How can a small helical protein cover a surface where hydrophobic side chains and exposed backbone lie among charged groups? The site considered here, on a DUF177 domain-containing protein from Gemmatimonadota, spans strands, a loop and helices, and a binder must bury its nonpolar parts without stranding the polar ones. All structures and binding outcomes below are computed rather than measured.

Target sequence: MLRIDVRALHEGPVETTGLLEPGDETFGGLGLEFDGPVAVEGRLSQTGDDEFFWKAHVKGRVRGTCRRCLRDMVSDLDTEVGVLFSADPDAVEDPAVYPLSAPVIQVDVRPAVREEIALAASAYPLCRQECAGLCARCGADLNDGPCSCTAPSS

Starting minibinder, 68 residues: QYFFLRYKRAIQQLALKNPDNQEKVFEEIREMIRQDFEENGYSEEEYAEYVERGEKYAKKLIRALKLQ

In silico complex, binder last:
Amino acid sequence: MLRIDVRALHEGPVETTGLLEPGDETFGGLGLEFDGPVAVEGRLSQTGDDEFFWKAHVKGRVRGTCRRCLRDMVSDLDTEVGVLFSADPDAVEDPAVYPLSAPVIQVDVRPAVREEIALAASAYPLCRQECAGLCARCGADLNDGPCSCTAPSS
Amino acid sequence: QYFFLRYKRAIQQLALKNPDNQEKVFEEIREMIRQDFEENGYSEEEYAEYVERGEKYAKKLIRALKLQ
Repeated sequence: MLRIDVRALHEGPVETTGLLEPGDETFGGLGLEFDGPVAVEGRLSQTGDDEFFWKAHVKGRVRGTCRRCLRDMVSDLDTEVGVLFSADPDAVEDPAVYPLSAPVIQVDVRPAVREEIALAASAYPLCRQECAGLCARCGADLNDGPCSCTAPSS
Repeated sequence: QYFFLRYKRAIQQLALKNPDNQEKVFEEIREMIRQDFEENGYSEEEYAEYVERGEKYAKKLIRALKLQ
């Protein structure tokens, strides 16, 4: 459950557990292709008047292309999130805080999931740490060994 | 704005990794911002403004982490 009725927070923190399928509206417009659902496991707590803190782990698998050798790959994303939601009018000017509309009835954490996935997926993935990439002259995949091309002297 | 696009996640991660050491988080924020400003030639006034915003944000996160 990733959309929490704030009345539930009067009894203390609430678990925010859910699976978001690859086609979930949360990820619309990002241009990401997922290999399986995005798993969310977190906790939402109230930290002040109309102020809430969300701490979570977000896990997903995103299909992509190695930035050096251009082979198809899947990146495992496993990241921790710690963010604030607030209906405070002064908080609206702070883009680090997720805005809520007063009166606050529910907190939906999916916008924070979307942003974290978008940021984590933009890290320019490599198929492996030591990827050698492509030869600039012939396009050979240097991970399969050196090509016969010769660089100019000096 | 550009400040939060560049630093928001880094500050979140610093606070998450150091919930009991606010001074270390502040030191890391100052160093990160200083390095960027040295590369781009921004003024000391701009540097001080960004540090203040970063430290304020980190302080709110650390306080919230302690209430968890």

The binder uses helix 1 to reach the target's Ala96, Glu115 and Glu116, and helix 3 to cover the target's strand residues Phe53 and Leu84. Target residues are always identified as such; all others belong to the binder.

We begin with Arg9 to Pro and Arg63 to Phe, and the predicted grip is far looser than at the start. Arg9, in helix 1, hydrogen-bonds to target Thr79 and forms a salt bridge with target Glu116, whereas Arg63 only grazes the surface. The variant cannot be placed reliably. Proline removes the charge and tends to break helices, making it the likelier cause, and both mutations are dropped.

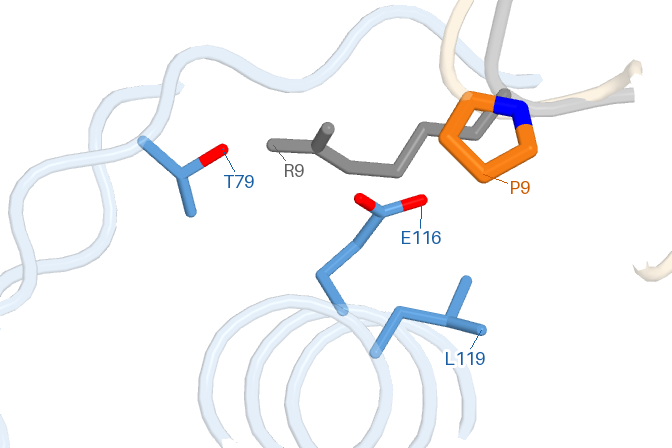
Arg9 to Pro beside target Thr79, Glu116 and Leu119, with the old side chain gray, the new orange and target residues blue. Throughout, dashed lines are the polar contacts of just the one model drawn; the text goes by what most predictions agree on, which may be fewer bonds.

Leu5 to Val with Ala64 to Gly probably brings a gain in predicted affinity. Position 5 makes no lasting contact either way, and Gly64 loosens alanine's packing on target Phe53. Elsewhere, Arg9 loses its bond to target Thr79, but Tyr57, Lys60 and Leu65 engage target Leu84, Glu51 and Lys55, respectively. Helix 3 may be settling differently. Both mutations are kept.

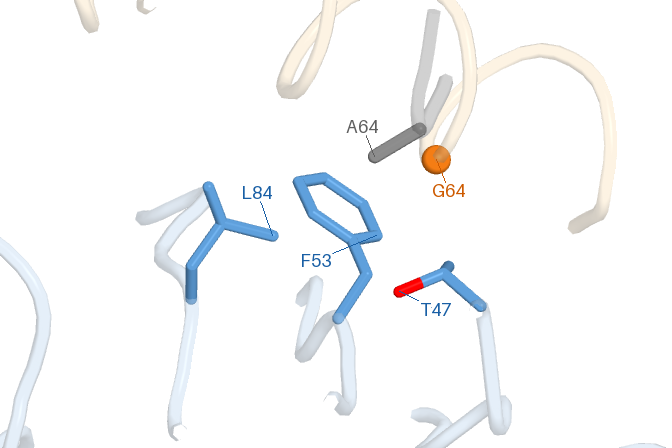
Ala64 to Gly, with target Thr47, Phe53 and Leu84.

For Lys56 to Glu, Arg63 to Val and Gln68 to Arg, we expect much weaker binding than for the best design so far. Lys56 lies off the interface, but Arg63 hydrogen-bonds to the backbone of target Thr47, and the terminal Gln68 to target Ser45. Disrupting these bonds could explain the loss, though no dependable structure emerges to show it.

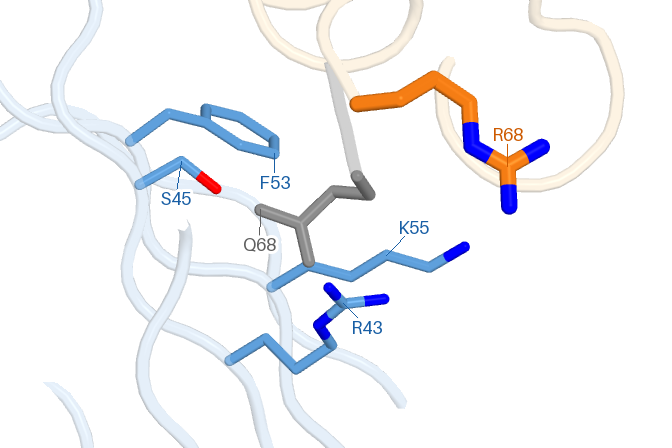
Gln68 to Arg, with target Ser45, Phe53 and Lys55.

With Leu61 to Ile and Gln68 to Lys, the modelled grip is far looser. Leu61 rests against target Phe53, Val83 and Leu84, where isoleucine, which branches nearer the backbone, may fit poorly. The variant's position is uncertain, however, and replacing Gln68 could matter as much.

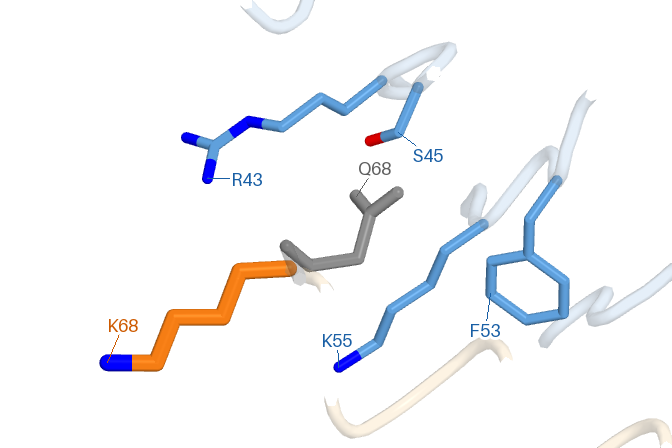
Gln68 to Lys near target Arg43, Ser45 and Lys55.

Phe4 to Arg, Lys8 to Ile and Arg9 to Ile together give a probable loss in computed affinity. Phe4 covers the target loop from Asp94 to Ala96, which Arg4 fails to hold. The isoleucines touch target Ala96 and Leu119 but give up the salt bridges to target Glu115 and Glu116. Nonpolar contact seems a poor substitute for charge beside this acidic helix.

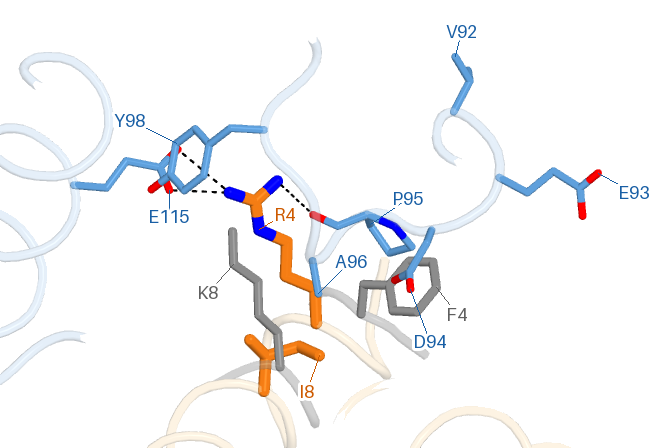
Phe4 to Arg and Lys8 to Ile, with target Pro95, Ala96 and Glu115.

For Gln12 to Glu and Lys60 to Asn, expected binding is on par with the best design so far. Position 12 only brushes the target in either form. Asn60 loses lysine's salt bridge to target Glu51 and most of its contact with target Leu84, but Arg63 takes over that bridge, perhaps compensating. Neither mutation is kept.

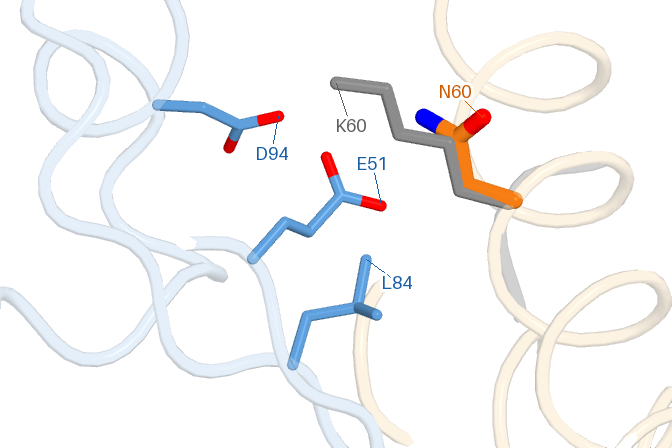
Lys60 to Asn, with target Glu51, Leu84 and Asp94.

Arg53 to Ile with Leu61 to Phe leaves the predicted hold much looser. Arg53 has no stable partner, so suspicion falls on position 61, where a rigid ring may be too bulky for the space leucine fills between target Phe53 and Leu84. No trustworthy arrangement is found to confirm this.

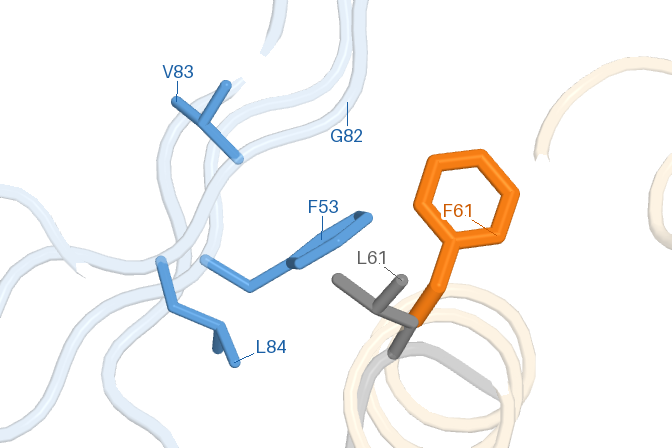
Leu61 to Phe, with target Phe53, Val83 and Leu84.

Our reading of Arg9 to Met and Leu65 to Met is a probable loss in predicted affinity. Methionine cannot replace the salt bridge from Arg9 to target Glu116, and may sit less snugly than Leu65 against target Phe53 and Lys55. The modelled complex is too uncertain to separate these effects.

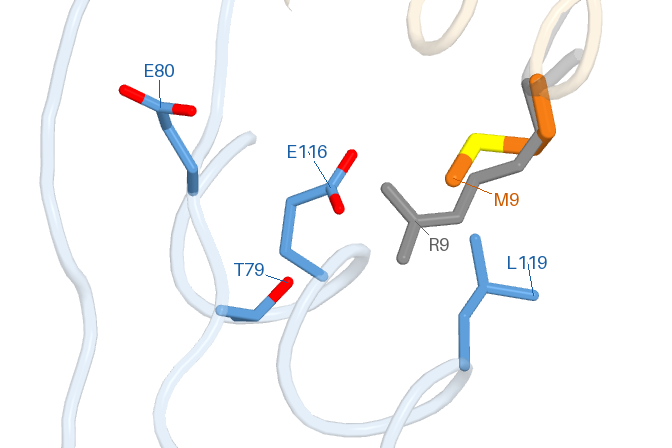
Arg9 to Met, with target Thr79, Glu116 and Leu119.

With Tyr57 to His and Leu65 to Ile, we expect stronger binding than for the best design so far. His57 still lies against target Leu84 and Ala96 but loses tyrosine's hydrogen bond to the latter's backbone. Ile65 keeps target Phe53 and releases target Lys55. These local losses do not explain the gain, which may arise in helix 1: Arg9 regains target Thr79, and Gln12 bonds to the backbone of target Gly82. Both mutations carry forward.

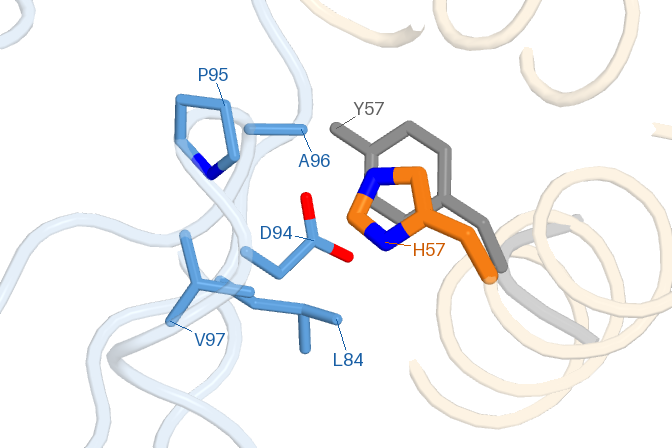
Tyr57 to His, with target Leu84, Asp94 and Ala96.

Phe4 to Trp, Lys60 to Arg and Gly64 back to Ala tighten the computed grip. Trp4 covers the same loop residues as phenylalanine. Arg60 moves its salt bridge from target Glu51 to target Asp94, which also gains a hydrogen bond from His57, while Arg63 pairs with the vacated glutamate. The Ala64 methyl meets target Thr47, Phe53 and Leu84. Fuller pairing of the acids plausibly outweighs contacts lost by Leu61 and Gln68, although no mutation is tested alone. All three are kept.

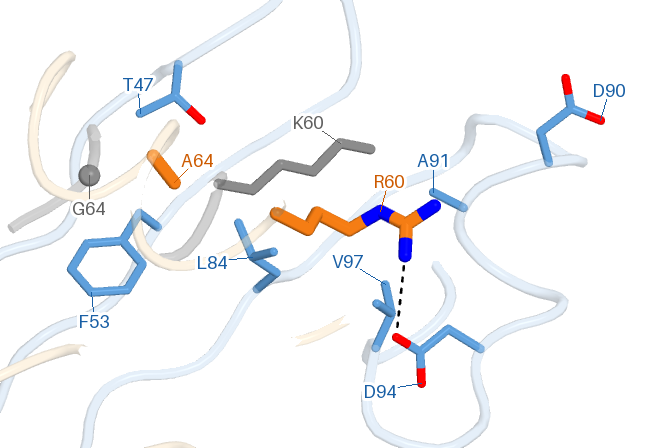
Lys60 to Arg and Gly64 to Ala, with target Phe53, Leu84 and Asp94.

Gln12 to Asn, Leu61 to Met and Leu67 to Gln probably make no real difference to predicted affinity. The shorter Asn12 loses the backbone bond to target Gly82, Met61 adds contact with target Val83, and Gln67 rests on target Thr47 as leucine does. Gain and loss may cancel, and the design is set aside.

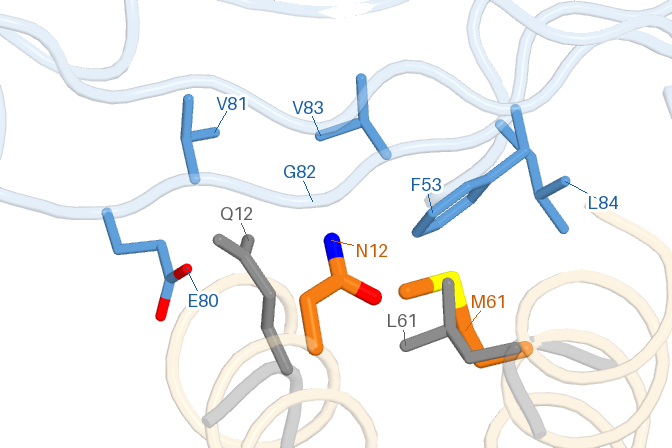
Leu61 to Met and Gln12 to Asn, with target Gly82, Val83 and Leu84.

For Arg53 to Ala, Lys59 to Glu and Leu61 to Met, binding is expected to be stronger. Positions 53 and 59 make no persistent contact, before or after. Where Leu61 reaches only target Leu84, the flexible Met61 also meets target Phe53 and Gly82, and Gln12 shifts its backbone bond from target Gly82 to Ala96. Improved packing is a reasonable explanation, but methionine accompanied no gain in the previous design, so its companions appear to matter. This becomes the best design so far.

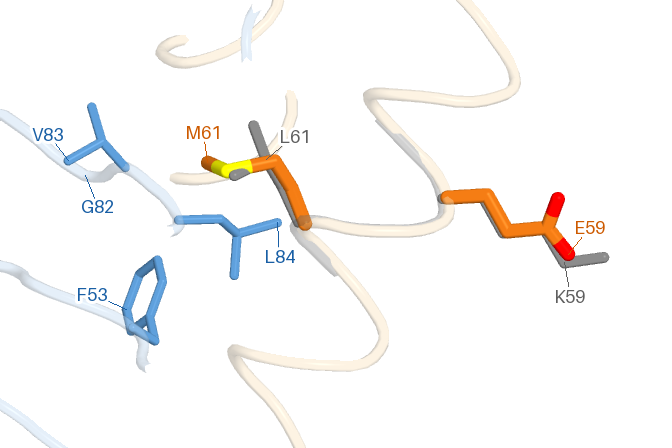
Leu61 to Met and Lys59 to Glu, with target Phe53, Gly82 and Leu84.

Gln12 to Asp with Gln68 to Phe gives a looser modelled grip. Phe68 spreads beyond target Phe53 onto target Arg43, Ser45 and Lys55. Yet Asp12 loses the backbone bond to target Ala96, and Lys8 loses its salt bridge to target Glu115. Extra contact at the chain end apparently cannot repay these polar losses in helix 1.

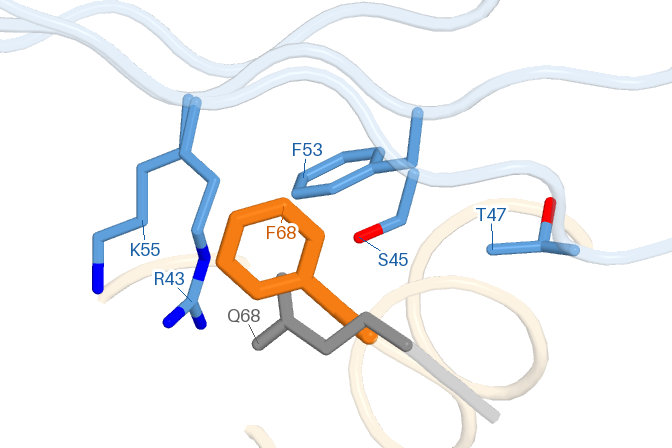
Gln68 to Phe, with target Arg43, Ser45, Phe53 and Lys55.

Lys8 to Arg, His57 to Glu and Met61 to Phe probably cause a large loss in predicted affinity. No reliable complex results, so we reason from the old contacts. Glu57 would put negative charge beside target Asp94, histidine's partner, and Phe61 may again crowd the strands. Arg8 keeps the charge that pairs with target Glu115 but alters its geometry.

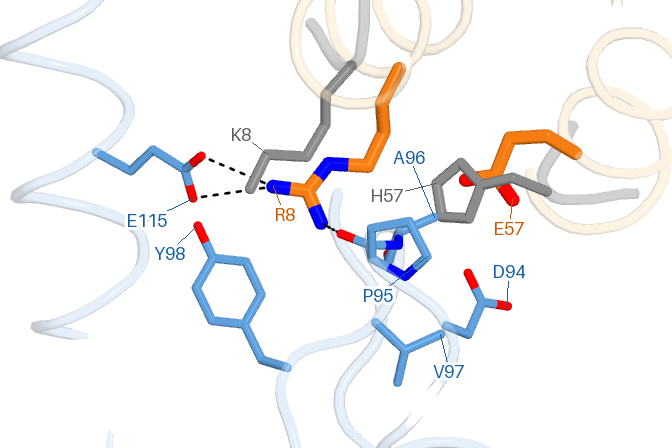
Lys8 to Arg and His57 to Glu, with target Asp94, Ala96 and Glu115.

For Lys8 to Asn and Gln13 to Tyr, we expect far weaker binding than for the best design so far. Asn8 still touches target Ala96 but has no charge for target Glu115. Tyr13 gives up glutamine's hydrogen bond to the backbone of target Glu80 and finds no replacement. Either loss could unseat helix 1.

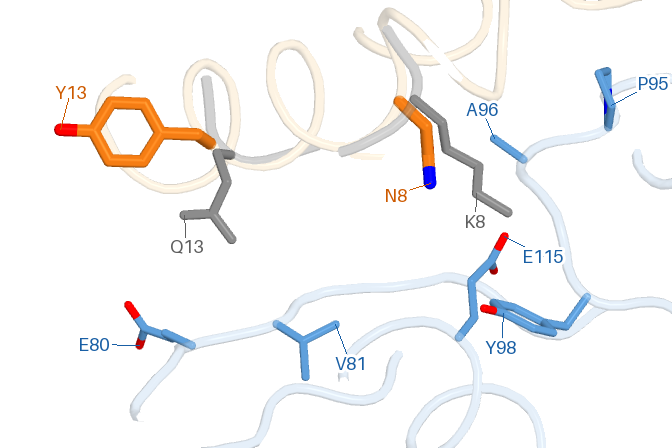
Lys8 to Asn and Gln13 to Tyr, with target Glu80, Ala96 and Glu115.

Trp4 to Phe, Val5 to Leu and Met61 to Leu restore starting residues, and the predicted hold loosens. Phe4 keeps tryptophan's contacts with target Pro95 and Ala96, and Leu5 merely skims the target. Leu61 withdraws from target Phe53 and Gly82, which supports a packing role for methionine without isolating it.

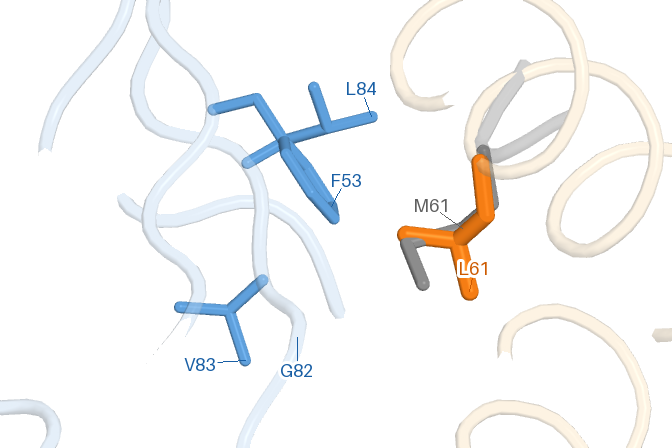
Met61 to Leu, with target Phe53, Gly82 and Leu84.

The best design overall comes from the step that introduces Ala53, Glu59 and Met61, and it also carries Trp4, Val5, His57, Arg60 and Ile65. Its interface is modelled with confidence, and its predicted binding is far stronger than at the start.

Final sequence: QYFWVRYKRAIQQLALKNPDNQEKVFEEIREMIRQDFEENGYSEEEYAEYVEAGEKHAERMIRAIKLQ

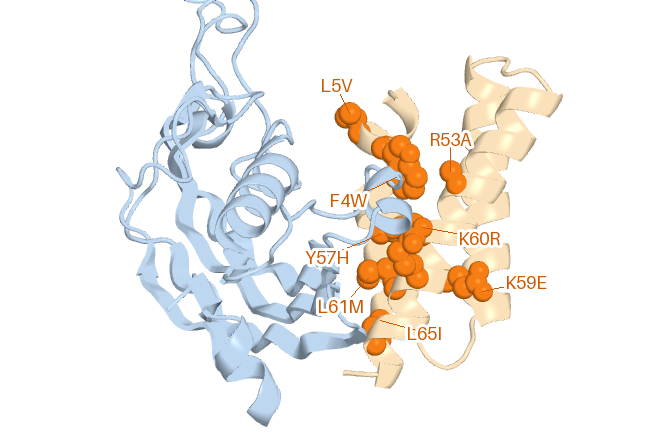
The final complex, with the target pale blue, the binder pale orange and side chains that differ from the start as orange spheres.

The predictions favor a binder that surrounds a hydrophobic center with well-matched polar groups. On helix 1, this means an aromatic residue at position 4 against target Pro95 and Ala96, Lys8 and Arg9 opposite target Glu115 and Glu116, glutamines at 12 and 13 to bond with backbone, and Leu16 on the strands. On helix 3, Met61, a small residue at 64 and Ile65 cover target Phe53, while His57 and Arg60 engage target Asp94 and Arg63 pairs with target Glu51.

They disfavor uncharged replacements at 8 or 9, phenylalanine or isoleucine at 61, an acid at 57 and a basic residue at 68. Because every design changes several residues at once, each of these preferences remains an inference.